# Mutating a minibinder against beta-phosphoglucomutase

The binder covered a surface of beta-phosphoglucomutase where two helices presented hydrophobic side chains among charged ones, beside a set of largely polar loops. The binder itself was a 71-residue miniprotein with three helices and a short tail. All structures and outcomes here were computed, with no laboratory assay behind any verdict.

Target sequence: MNNKYKLFIFDMDGVITETSEQHYQAWKQLANEIGIEIDRKFNEKLKGVSRIESLERILEYANKANDFTEDEKLELATRKNENYKEMILKFTEENLFEGVKDLFDELKKRNIKIAIGSASKNAPTLVRLLGIENDIDYIVNPAEVKRGKPAPDIFLKAAEHLGVDISECIGVEDAEAGIEAIKSAGMFAVGIGDSKVLNKADIVYGETKDIKLEDLM

Starting binder: MSARQRELAPLAERFLAELRRIMEDRGISGHEAAFHERFFQKWASEQIEGLTLSRARFERFVELVLGGDYQ

Co-folded model of the target and the binder:
Amino acid sequence: MNNKYKLFIFDMDGVITETSEQHYQAWKQLANEIGIEIDRKFNEKLKGVSRIESLERILEYANKANDFTEDEKLELATRKNENYKEMILKFTEENLFEGVKDLFDELKKRNIKIAIGSASKNAPTLVRLLGIENDIDYIVNPAEVKRGKPAPDIFLKAAEHLGVDISECIGVEDAEAGIEAIKSAGMFAVGIGDSKVLNKADIVYGETKDIKLEDLM
Amino acid sequence: MSARQRELAPLAERFLAELRRIMEDRGISGHEAAFHERFFQKWASEQIEGLTLSRARFERFVELVLGGDYQ
């Protein structure tokens, strides 16, 4: 078998699973505890925003920004995060995106390594709950990299750890910042989503299950 | 503001400078960095008023504000 690429580095959210619902439910729960109602439309404004700033936006929305000290805001943001962690513990193999297991099986058949390049400290737990723990060769520990996406650090770390040349790596991402991180690392970039949005990717598929390895070989 | 509170102002300034270095090292810039700085300044003012500003509390602040997942 003569593979051009020897390592695929996958993001978690939007690529192999989705946690946006759990983040929304965790924020909704926290907001309700302090008398605030939010809906999914509002929650879209929180995606990609730091946890403490997300809380501040919720409080400002309800004209409650002056109701809490900064220490109390830190406690509230921490409470949301603990609730979110409890919600993702309910994940099962059913939360894995359709076709991802088949893709991983085909990569393994071809002796191609699989890494996870997520900013989330929850990635090891999710990989186990999703039933793909034995498919994954390496999960980047975000505490071991200096800069997050769009910096290339996460992708470079995976290649370094597994001993694979950059030219033999593919990164798979659904976000512009992630595509930029892959390209900054010098890797081939597979985008998942809208090709107009992910126009810096080398190739774009609508969903992860649409990836055709024949296109990449 | 008491004499004890005034003695804490230089410490808050050193912590702010340290926060900026941490954010620079992690590639945090622009709007996010500005937000965290303003949040820190309000937090530090509260700590000074309560005479509770310390290295340990600042390290916890950094962990809670800059550590962990987005959202």

The binder's second helix laid Phe35 and Phe39 against target Ile52 and its neighbors, while the tail reached toward target Val49 and Ser120. Each round mutated the parent, meaning the best design so far, and was judged against it.

1. Asp69→Pro replaced a tail residue that hydrogen-bonded to target Ser120 and Asn122 and, through its backbone, to Arg51. The mutation was computed to be strongly unfavorable. Proline only grazed target Val49 and Ser50, and the next two tail residues also lost contacts. Its rigid ring, with no carboxylate to accept hydrogen bonds, probably left the tail unanchored.

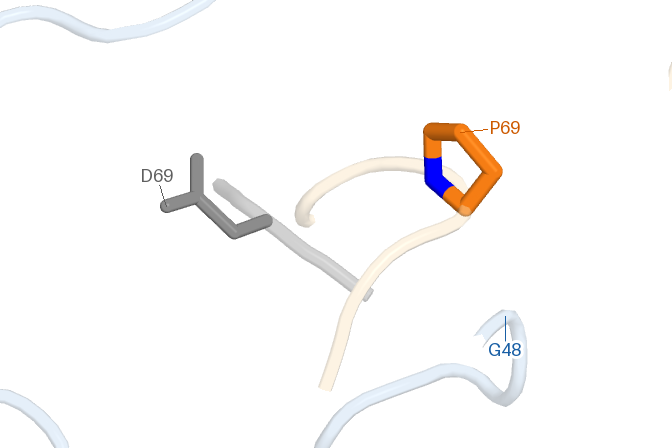
Asp69→Pro near target Gly48, with the old binder laid onto the new pose, the old side chain gray, the new one orange and the target blue. The close-ups each come from a single predicted structure, whose polar contacts are dashed; the discussion ignores those that don't recur across predictions.

2. Phe35→Met and Phe39→Met changed two rings that shared target Ile52. The first also lay against target Glu53 and Glu56, the second against Glu70, Lys73 and Leu74. Together they were computed to be highly unfavorable, and no reliable pose emerged. Flexible methionines may have covered this patch less well than flat rings, though either mutation could have been responsible.

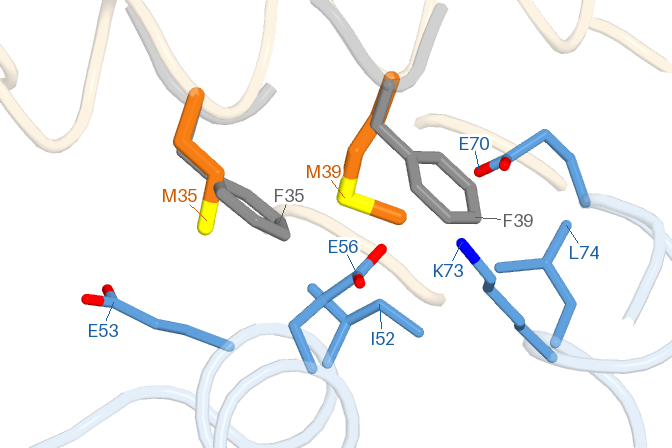
Phe35→Met and Phe39→Met with target Ile52, Glu53, Glu56, Glu70, Lys73 and Leu74.

3. Arg26→Gly altered a first-helix residue that only brushed target Lys146, Arg147 and Gly148. The computed effect was strongly unfavorable, and the binder could not be placed with confidence. Such faint contacts hardly explained this; glycine may instead have destabilized the helix.

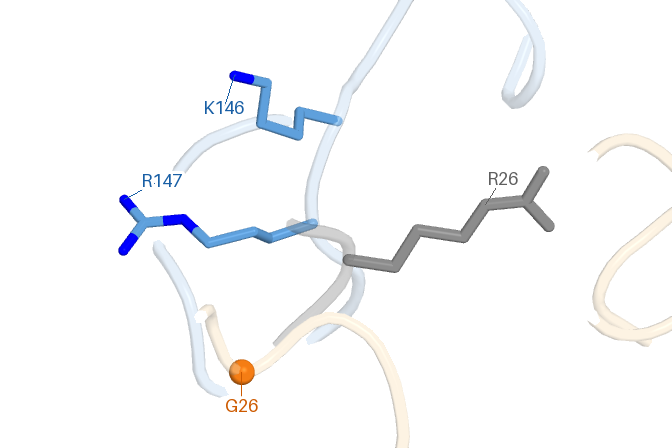
Arg26→Gly, laid onto the parent's pose, near target Lys146 and Arg147.

4. His36→Tyr changed a second-helix residue in marginal contact with target Ser50 and Ile52. This was computed to be favorable, and the variant became the parent. Tyrosine packed against both residues and hydrogen-bonded to Ser50. Binder Phe39 also reached target Glu56, while binder Gln71 gained a backbone bond to target Arg51 and lost its packing on Lys47. A larger, more hydrophobic side chain probably suited this edge of the patch.

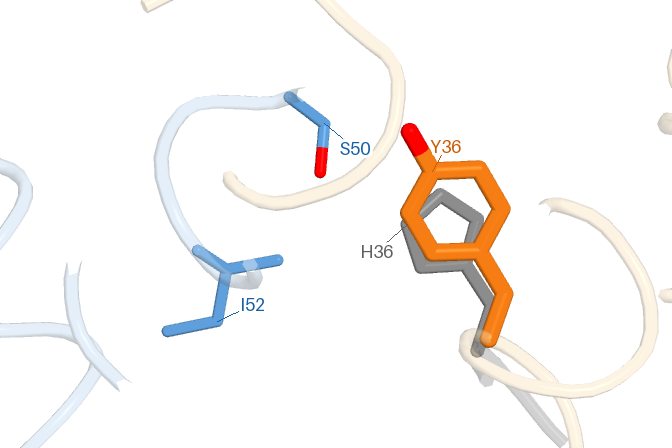
His36→Tyr with target Ser50 and Ile52.

5. Arg26→Asp and Arg57→Met replaced one arginine that skimmed the target's Lys146 loop and another, in the third helix, that formed a salt bridge with target Asp71. The pair was computed to be very unfavorable and gave no dependable pose. Losing the salt bridge or placing aspartate in a helix could each have contributed.

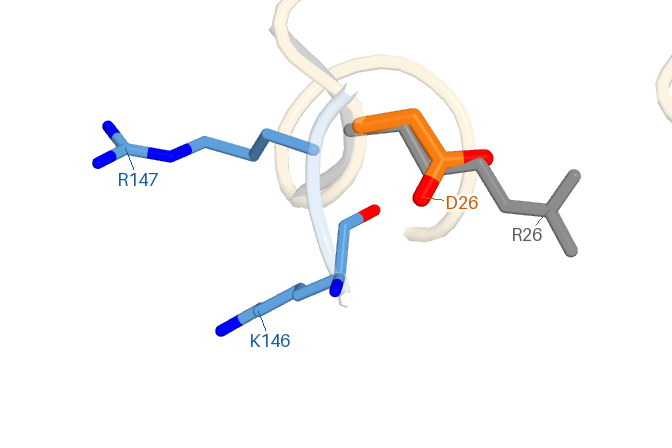
Arg26→Asp, laid onto the parent's pose, near target Lys146 and Arg147.

6. Asp69→Pro was tried on the parent carrying Tyr36, where the aspartate hydrogen-bonded to target Arg51, Ser120, Asn122 and the backbone of Lys121. Computation found it strongly unfavorable. Proline held no lasting contact, and binder Gln71 lost its bond to target Arg51. The same result in two backgrounds suggested that the tail needed aspartate's polar bonds, its backbone freedom, or both.

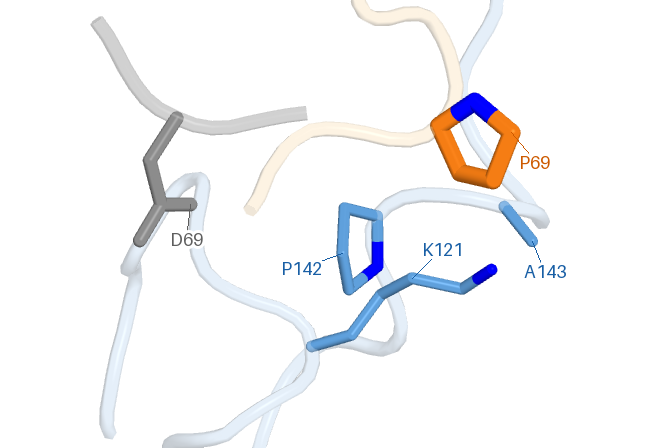
Asp69→Pro, with the old binder laid onto the new pose, near target Lys121, Pro142 and Ala143.

7. Gln71→Trp enlarged the binder's terminal residue, which rested on target His23 and made backbone hydrogen bonds to Arg51 and Lys80. It was computed to be markedly unfavorable. Yet tryptophan packed against target Ser20, His23, Leu46 and Lys47, with backbone bonds to His23, Trp27, Val49 and Lys80. Elsewhere, binder His31 stopped packing on target Glu53, so accommodating the bulky ring may have disturbed the rest of the interface.

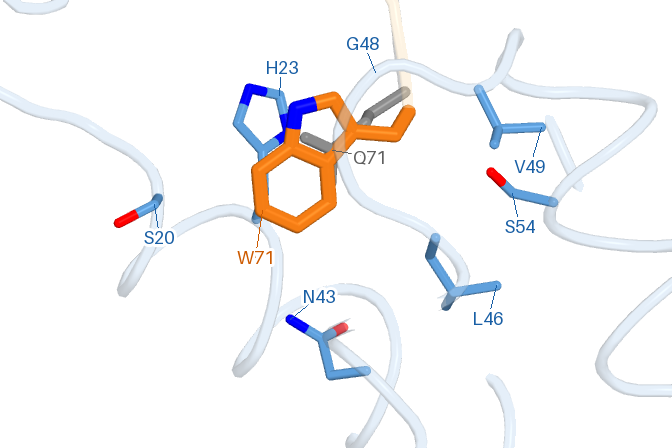
Gln71→Trp among target Ser20, His23, Asn43, Leu46 and Val49.

8. Gln47→Tyr replaced a second-helix residue hydrogen-bonded to target Asp71. The change was computed to be strongly unfavorable. Tyrosine kept that bond and added packing on Asp71, while binder Gln71 regained target Lys47. Binder Asp69 and Gln71 lost their backbone bonds to target Arg51, but the contacts offered no clear explanation for so large an effect.

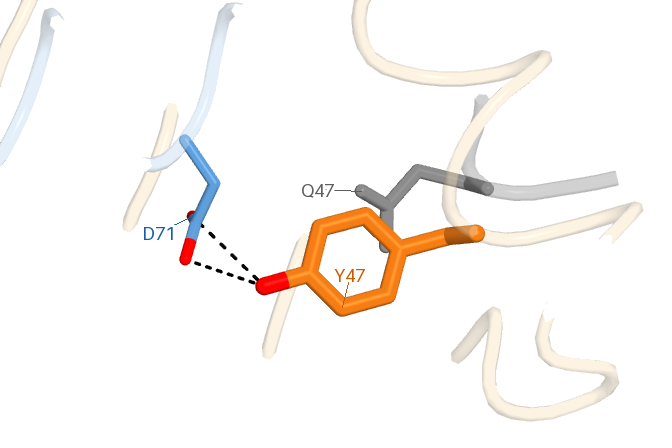
Gln47→Tyr beside target Asp71.

9. Val65→Trp put a large ring in the third helix, where valine lightly touched target Ile52 and Leu74. The computed outcome was very unfavorable, with no trustworthy pose. Tryptophan probably needed more room than this site offered, crowding either the target or the binder's own helices.

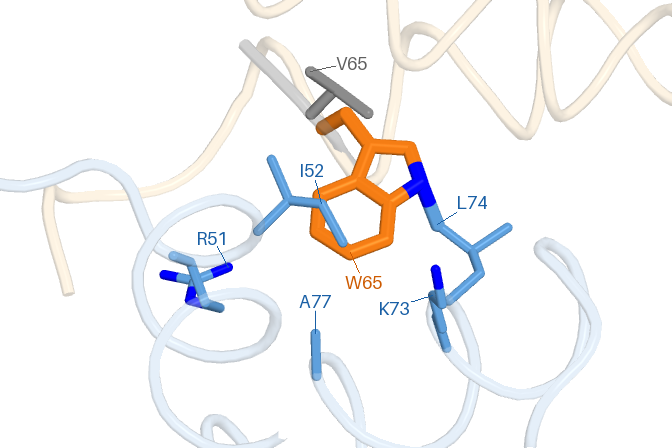
Val65→Trp with target Arg51, Ile52, Lys73, Leu74 and Ala77.

10. Tyr36→Phe and Glu46→Gln came together. The tyrosine had contacted target Ser50 and Ile52; the glutamate had packed on target Thr69 and Glu70, bonding to the latter's backbone while close to its negative charge. The combination was computed to be favorable and became the parent. Gln46 kept those contacts and added a hydrogen bond to the Glu70 side chain. Phe36 retained only packing on Ser50, and the tail lost its bonds to target Arg51. Relief of charge repulsion was a plausible reason, although neither mutation was tested alone.

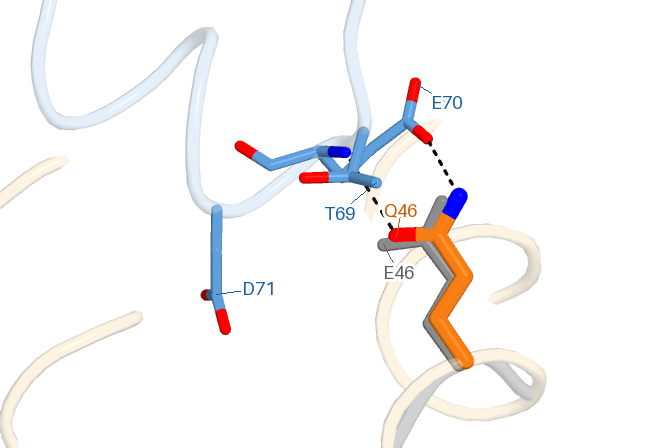
Glu46→Gln with target Thr69, Glu70 and Asp71.

11. Phe36→Ile exchanged the ring resting on target Ser50 for a branched side chain. It was computed to be roughly neutral, so the parent kept Phe36. Isoleucine made no persistent contact and binder Phe39 lost target Glu56, but the tail gained backbone bonds to target Arg51. Direct contact from position 36 therefore seemed dispensable in this background.

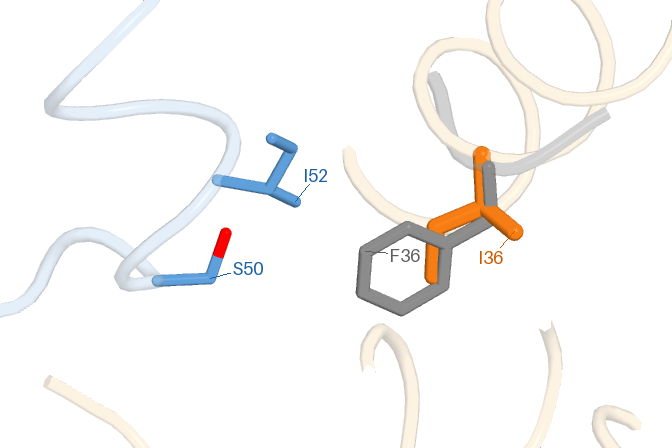
Phe36→Ile near target Ser50 and Ile52.

12. Arg14→Glu changed a first-helix residue with no stable target contact, and Leu64→Arg a third-helix residue lying on target Leu74. The two were computed to be highly unfavorable. Arg64 still touched Leu74, binder Glu63 gained a salt bridge to target Lys121, and the tail bonded to target Arg51, but binder His31 lost its hydrogen bond to target Glu53. A charge beside the hydrophobic Leu74 may have been costly, though an effect of Glu14 on the binder's fold could not be excluded.

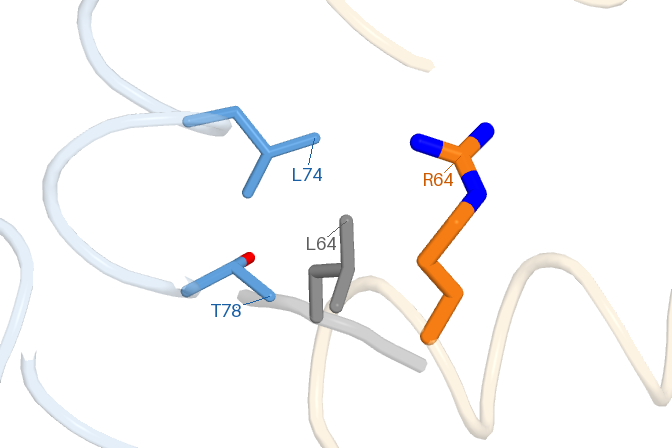
Leu64→Arg with target Leu74 and Thr78.

13. Tyr70→Pro replaced a tail residue that lay against target Gly48 and Val49. The computed effect was about neutral, and Tyr70 stayed. Proline made only glancing contact with target His23, Val49 and Ala119, while binder Asp69 recovered its backbone bond to target Arg51. The ring apparently contributed little, and this position tolerated proline where its neighbor at 69 had not.

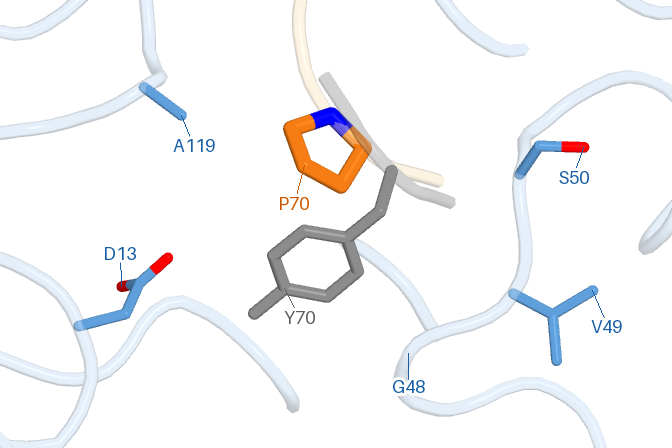
Tyr70→Pro with target Asp13, Gly48, Val49, Ser50 and Ala119.

14. Asp25→Asn and Phe39→Val altered a residue touching target Lys146 and the ring spanning target Ile52, Glu56, Glu70, Lys73 and Leu74. This variant was computed to be strongly unfavorable, and its placement was uncertain. Valine was probably too short to bridge the two target helices, although the mutation at 25 may also have mattered.

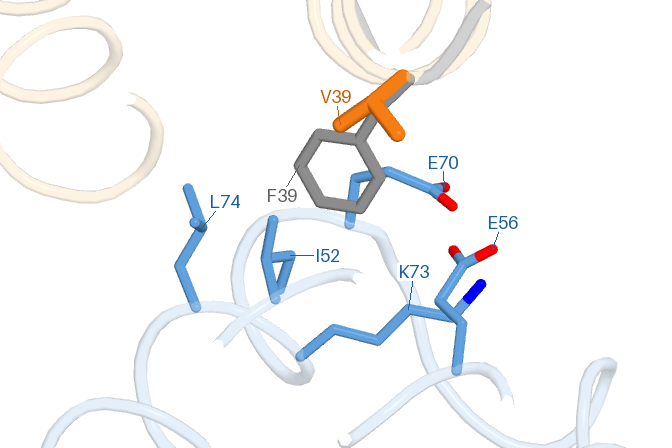
Phe39→Val, laid onto the parent's pose, with target Ile52, Glu56, Glu70, Lys73 and Leu74.

15. Phe39→Asn and Gln46→Arg changed that same ring and the glutamine that contacted target Thr69 and Glu70. The result was computed to be very unfavorable, without a convincing pose. Arginine might have complemented the acidic Glu70, but a small polar asparagine probably could not replace the ring's packing. Their separate effects remained unknown.

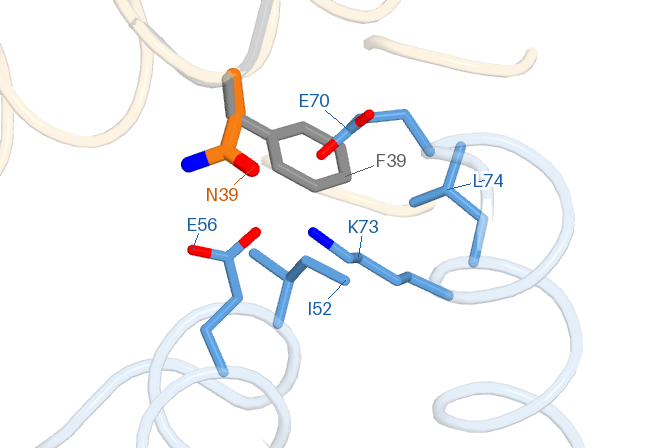
Phe39→Asn, laid onto the parent's pose, with target Ile52, Glu56, Glu70, Lys73 and Leu74.

16. Arg26→Lys replaced an arginine that, in this parent, packed against target Lys146. The swap was computed to be essentially neutral and was not kept. Lysine only skirted target Lys146, Arg147 and Gly148, while the tail gained backbone bonds to target Arg51 and lost contacts with Gly48 and Lys80. Compared with glycine and aspartate, a long, positive side chain may have served mainly to support the binder's helix.

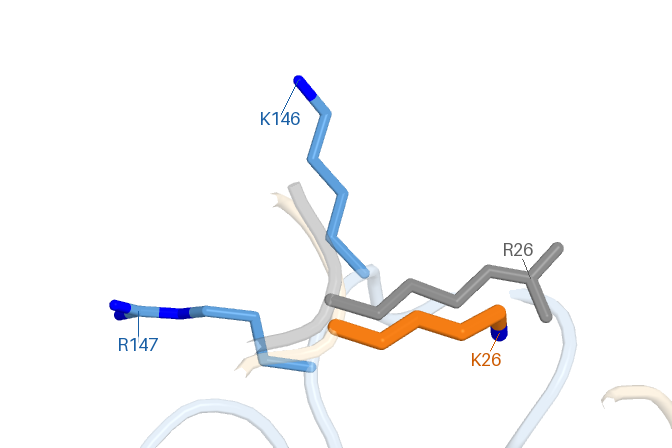
Arg26→Lys near target Lys146 and Arg147.

The best design came from round 10 and differed from the start by His36→Phe and Glu46→Gln. It was computed to be far more favorable than the starting binder, with a confidently predicted interface.

Final binder: MSARQRELAPLAERFLAELRRIMEDRGISGHEAAFFERFFQKWASQQIEGLTLSRARFERFVELVLGGDYQ

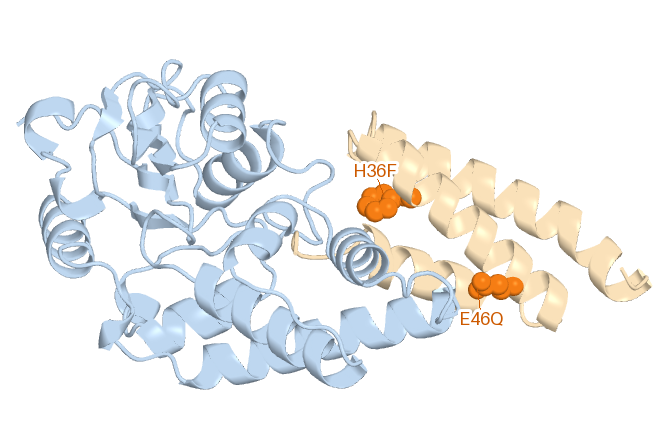
The whole final complex, with the target pale blue, the binder pale orange and the side chains that differ from the start as orange spheres.

The predictions favored a binder whose second helix covered target Ile52 and Leu74 with aromatic rings at 35 and 39, although those positions were only ever mutated in pairs of changes. Beside them, the favored designs had a hydrophobic residue at 36, leucine at 64 and compact valine at 65. Facing the acidic target Glu70 and Asp71, the best design offered neutral hydrogen-bonding side chains: Trp43, Gln46 and Gln47. The tail did best with Asp69 bonded to the target's Ser120 loop and glutamine at 71, while position 70 accepted tyrosine or proline and position 26 arginine or lysine.

The predictions argued against proline at 69, glycine at 26 and bulky aromatics at 47, 65 or 71, even where these added contacts. Less directly, the paired mutations argued against giving up the ring at 39, placing a charge at 64, or leaving an acid at 46 beside target Glu70.